# A minibinder against a Corynebacterium ArsR family regulator

We begin with an 81-residue minibinder and its target, an ArsR family transcriptional regulator from Corynebacterium. Every structure and binding verdict here comes from computation, and none from experiment.

The target: MDSLIERRLAELESRIVALEASASTRPDQKPTVRYDEVAGTVSFGGQAITGAGEVEYQWHRPTDYLRQEAFESSLERVGALAHPVRHAIMQQLLTTSTSVHELVELGIVSSTGTAYHHISALQASGWVRKKDGVLSIPPGRIIPLLTIVAAGENH

The starting design: MSAAERPAEEIIADILRENPDAEVYEVEDADDLLPDLPPGVRIYVVILPDGTLVVFIEEDYGPYGPSLSWLRVYPDDEEEQ

The binder lays its fourth strand along the target's strand from E54 to H60, with binder residues W70, R72 and Y74 making backbone hydrogen bonds. Binder L71 rests against target V55, Y57, P139 and G140. To one side, the binder loop from D32 to P35 meets the target around P138 to R141. To the other, binder E59 and Y61 reach target R61.

Each round makes substitutions in the best design so far, the incumbent, and they carry forward only if the variant displaces it.

## The strand pairing and its flanking loops

We start with L34K+R72I. If these substitutions were made, binding would probably be little changed, so the incumbent stays. Binder L34 touches target Y57 and G140. Lysine keeps both, hydrogen-bonds to Y57 and reaches W59, but brings its positive charge near target R141. Binder I72 retains the backbone bond to target E56 while giving up arginine's salt bridge. Gains and losses may simply cancel.

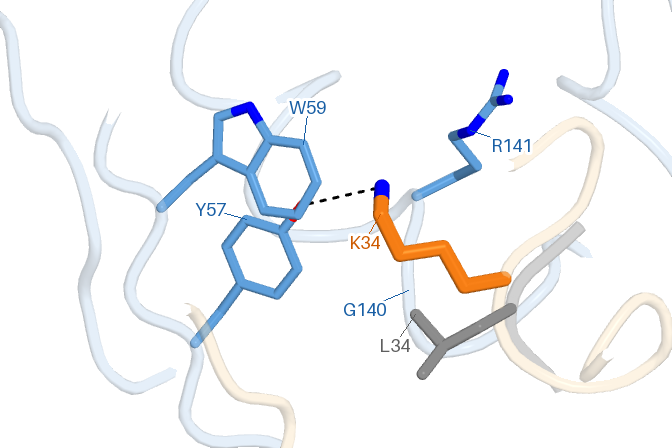
L34K beside target Y57, W59, G140 and R141, with the old side chain gray, the new one orange and the target's residues blue. These views use one predicted model apiece and draw its polar contacts as dashes; some don't hold up in repeat predictions, and the text doesn't count them.

L33K+E59I, applied to this binder, yields a far looser predicted binder and is dropped. Binder L33 normally leans on target P139 and bonds to the backbone of G140, while binder E59 forms a salt bridge with target R61. The variant has no reliable pose. A charge at a nonpolar contact could be responsible, as could the missing acid.

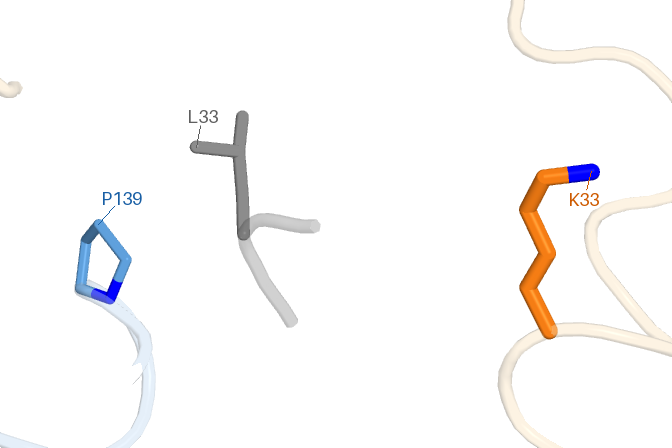
L33K near target P139, with the variant laid onto the earlier pose.

The G62N mutant should bind more avidly, and it becomes the incumbent. The binder's glycine has no lasting contact, whereas asparagine's amide can hydrogen-bond, and N62 does so with target T41. The pose shifts, bringing binder P38 against target W59 and costing binder Y61 its hold on target R61 and Y65. The benefit may come from the new bond, the new seating or both.

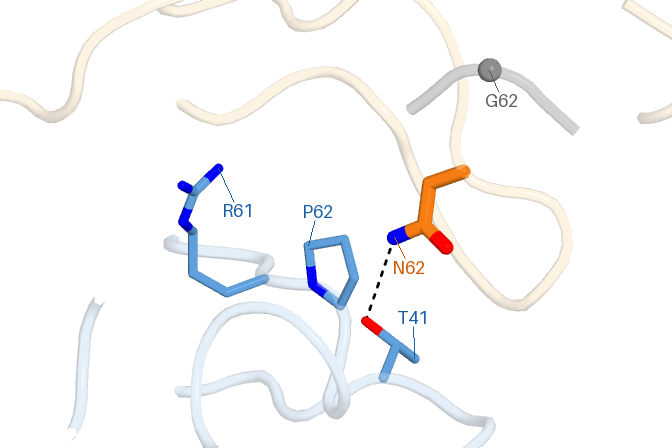
G62N with target T41, R61 and P62, the old binder laid onto the new pose.

If P35Y were made, binding would probably be severely compromised, so we keep proline. Binder P35 nestles against target G126, P138 and R141, and its backbone hydrogen-bonds to R141. Tyrosine retains only the G126 contact, and binder D36 swaps its salt bridge from target R141 to R77. The site seems to suit a compact ring much better than a large aromatic one.

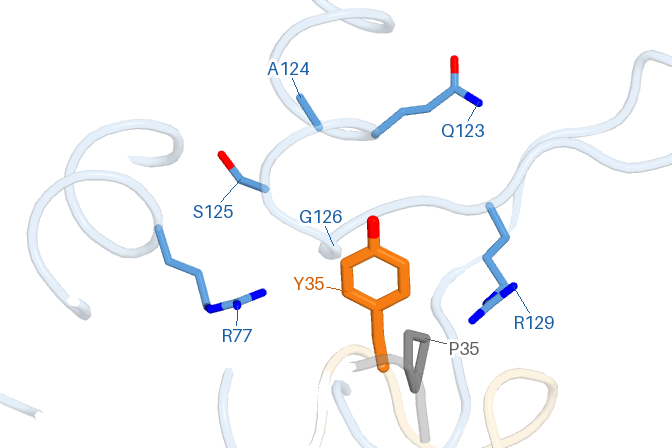
P35Y among target R77, Q123 to G126 and R129.

V41A+N62G yields a looser predicted binder and is set aside. Binder V41 only grazes target R61, and alanine loses even that. Restoring glycine at binder position 62 removes the bond to target T41, and binder P38 leaves target W59. This fits what G62N showed, although V41A may contribute.

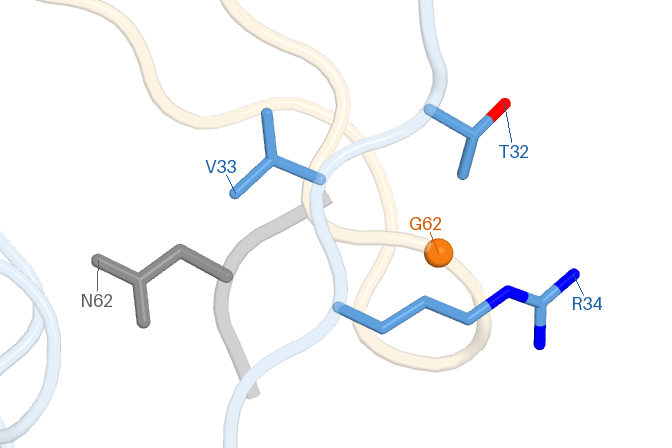
N62G near target T32, V33 and R34.

The L33M+E59D mutant should bind about as the incumbent does, and does not replace it. Binder M33 preserves leucine's contacts with target P139 and G140. Binder D59 keeps the salt bridge to target R61, though it no longer touches P62. Each substitution conserves the original chemistry, which plausibly explains the tolerance.

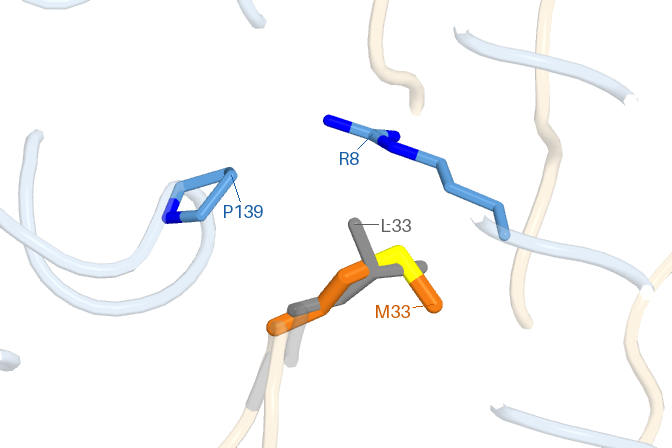
L33M with target R8 and P139.

If L33H+D36E were made, binding would probably suffer badly, and neither is kept. The incumbent has binder L33 on target P139 and binder D36 paired with target R141, but the variant cannot be placed with confidence. Histidine is more polar than leucine and glutamate is longer than aspartate, and we cannot tell which matters.

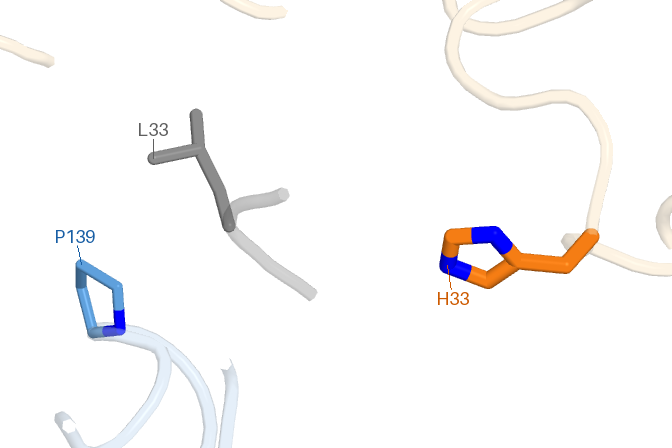
L33H near target P139, with the variant laid onto the earlier pose.

L33I+E59K yields a much looser predicted binder and is discarded. Binder I33 keeps the backbone bond to target G140 but loses P139, perhaps because it branches closer to the backbone than leucine. Binder K59 puts a positive charge where an acid paired with target R61, and makes no stable contact. Binder L37 and P38 also come off target W59.

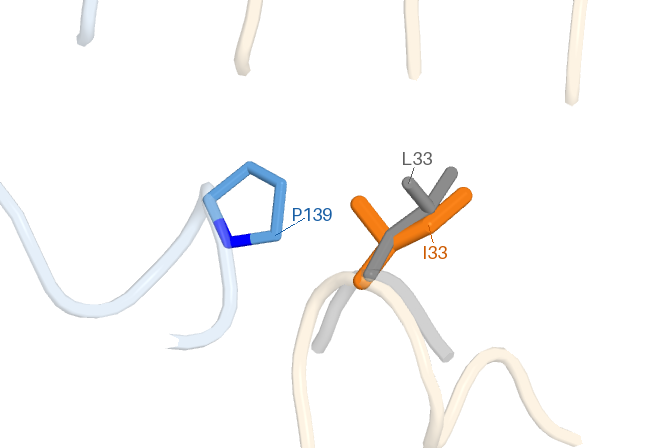
L33I beside target P139.

The P66S+S69I mutant should bind less avidly, so the incumbent stands. Binder P66 rests on target H60, while serine merely brushes target E37. Binder S69 touches target W59 and hydrogen-bonds to the backbone of H60. Isoleucine adds contact with target Y57 but has no hydroxyl for that bond. Binder L34, L37 and P38 lose packing on the same aromatic pair, so the extra bulk may be displacing its neighbors.

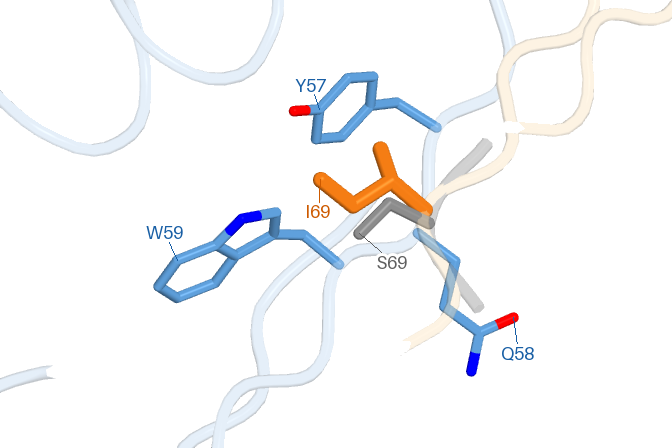
S69I against target Y57, Q58 and W59.

If L71V were made, binding would probably be greatly weakened, and leucine stays. Binder L71 spans target V55, Y57, P139 and G140. Valine, one carbon shorter, reaches only Y57, and binder L34 loses its own contact there. With just one substitution, we can infer that being hydrophobic is not enough here: the side chain also needs reach.

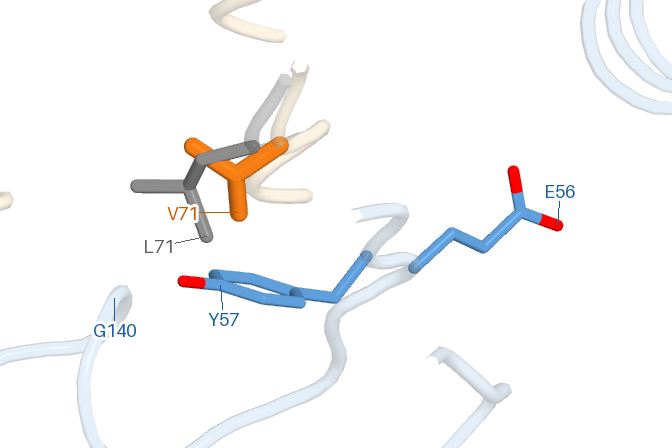
L71V with target E56, Y57 and G140.

## The outer edges of the interface

D36Q+Y61F yields a tighter predicted binder, our new incumbent. Binder Q36 trades the salt bridge with target R141 for a hydrogen bond to the backbone of A124 and contact with S125. Binder Y61 has no settled contact at this point, but phenylalanine, lacking the hydroxyl, fits against target Y35, R61, P62 and Y65. Binder N62 and P63 now meet target R34, and N62 pairs with the backbone of target Y35. Both sites change, so the credit remains shared.

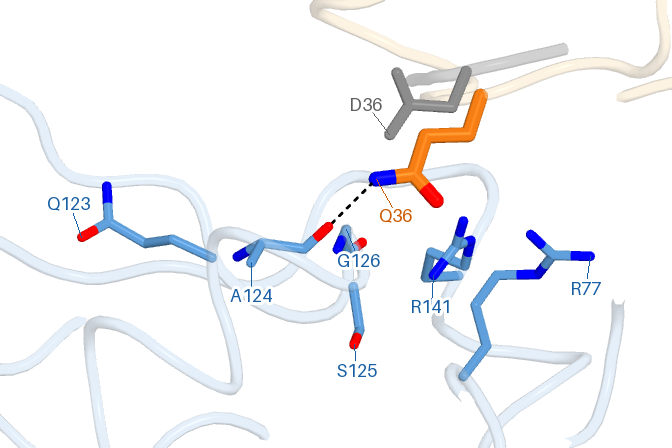
D36Q among target R77, Q123 to G126 and R141.

The E78N+E79G mutant should bind much as the incumbent does, and is not adopted. In the binder's tail, E78 lies near the like-charged target E11, and E79 touches target L4. Neither replacement holds a contact. Relieving a repulsion may offset the lost packing, or the tail may matter little.

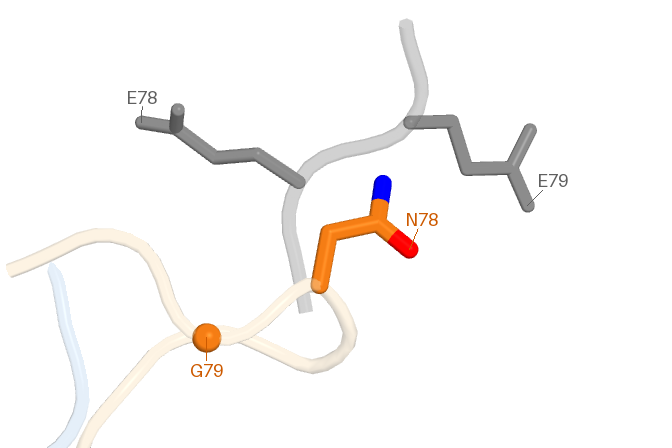
E78N+E79G, with no target residue close enough to draw.

## Around the target's aromatic residues

If L34M+I57V were made, binding would probably be improved, and this pair carries forward. Binder L34 by now touches only target G140, whereas the longer, flexible methionine lies against target Y57 and W59. Binder V57 keeps isoleucine's contact with W59. Sulfur sits well against aromatic rings, which makes M34 an attractive explanation, but neither substitution is tested alone.

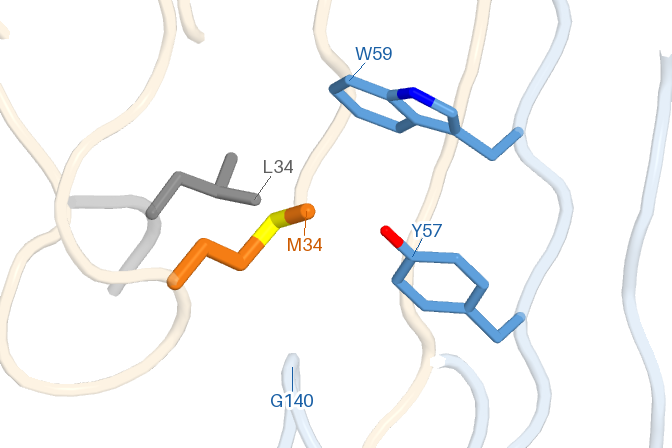
L34M with target Y57, W59 and G140.

D32Q+Y64D yields a far looser predicted binder and is rejected. Binder D32 only skims the target, and Q32 gains a backbone hydrogen bond to target R129. Binder Y64, however, pairs with the backbone of target Y35, packs against Y35, E37 and P62, and hydrogen-bonds to T41. Aspartate keeps none of this, and binder N62 and P63 come away too. Losing the tyrosine looks the likelier cause, particularly with an acid replacing it beside target E37.

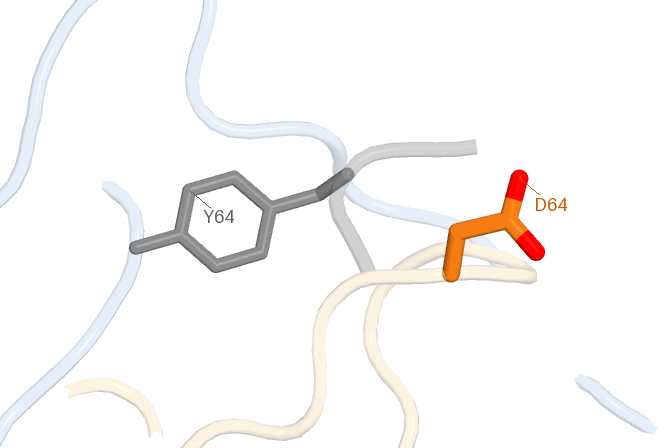
Y64D, with no target residue close enough to draw.

The P38F+F61R mutant should bind far less avidly, and the incumbent remains. Binder F38 keeps proline's contact with target W59 and adds R61. But arginine at binder position 61 loses all of phenylalanine's packing, possibly repelled by the target's own R61. Binder N62 and P63 again detach from target Y35.

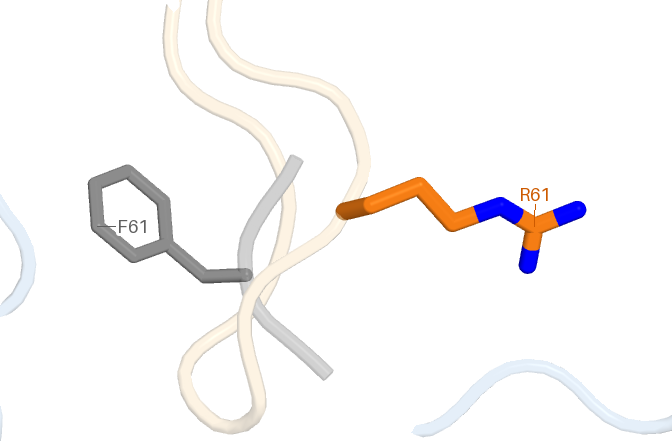
F61R, with no target residue close enough to draw.

If I47W+F61M were made, binding would probably be compromised, so neither is retained. Binder position 47 has no steady contact with the target before or after, though tryptophan could affect the fold. Binder M61 holds only target Y65, giving up Y35, R61 and P62. A flexible chain seems a poor stand-in for the flat ring.

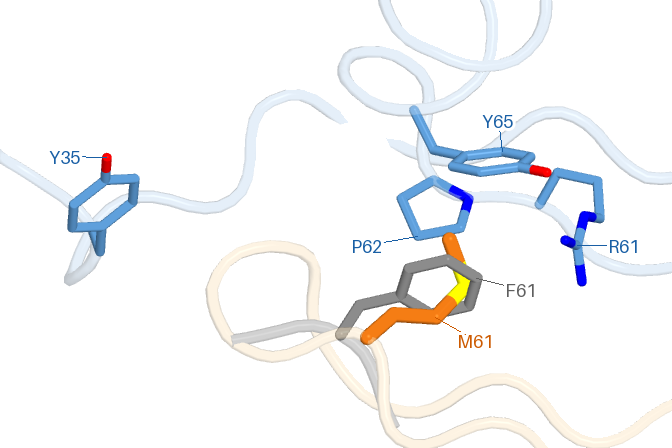
F61M with target Y35, R61, P62 and Y65.

P35D+D60I yields a much looser predicted binder and is abandoned. Binder D35 might be expected to pair with target R141, yet it scarcely reaches it, and proline's packing and backbone bond are gone. Binder position 60 makes no stable contact in either form, although neighboring F61 loses most of its packing. As with P35Y, removing proline may unsettle the loop.

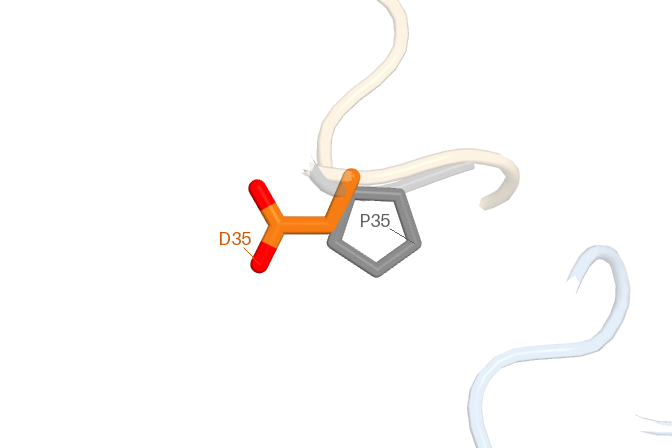
P35D, with no target residue close enough to draw.

The F61L mutant should bind less avidly, so phenylalanine stays. Binder L61 retains target P62 and Y65 but loses Y35 and R61, and binder N62 loses its backbone bond to target Y35. This single substitution suggests that phenylalanine's broad face helps seat the whole loop.

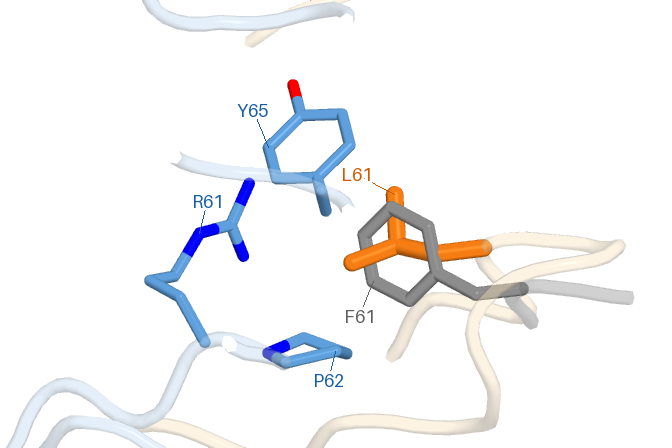
F61L with target R61, P62 and Y65.

## The complex as a whole

The best design carries L34M+D36Q+I57V+Y61F+G62N. It is predicted to bind far better than the starting design, with a confidently modelled interface.

Its sequence: MSAAERPAEEIIADILRENPDAEVYEVEDADDLMPQLPPGVRIYVVILPDGTLVVFVEEDFNPYGPSLSWLRVYPDDEEEQ

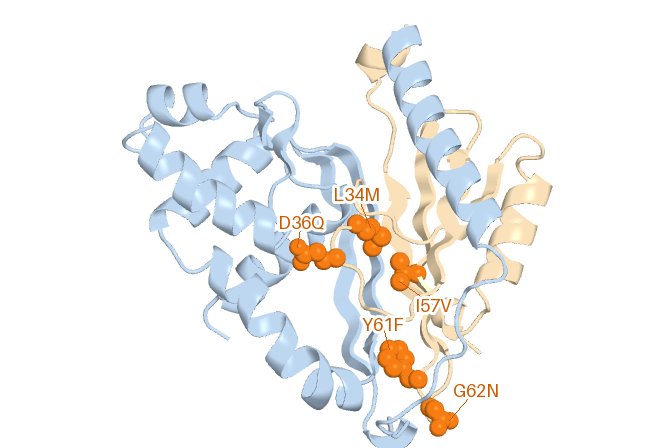
The final complex, with the target pale blue, the binder pale orange and side chains that differ from the start as orange spheres.

What does this target want? The predictions favor a binder strand paired along target E54 to H60, with a full-length leucine at binder position 71 and, less certainly, serine at 69. Facing target P138 to R141, they favor proline at binder position 35 and leucine or methionine at 33. Methionine at 34 against target Y57 and W59, and glutamine at 36 beside target A124, each arrive with a partner substitution, so their support is less direct.

Near target Y35, R61 and P62, the predictions favor an acid at binder position 59, phenylalanine at 61, asparagine at 62 and tyrosine at 64. They argue most directly against shortening binder L71, enlarging P35 or replacing F61 with an aliphatic chain. From paired substitutions, they also caution against lysine, histidine or isoleucine at binder position 33, loss of the acid at 59, arginine at 61 and aspartate at 35 or 64.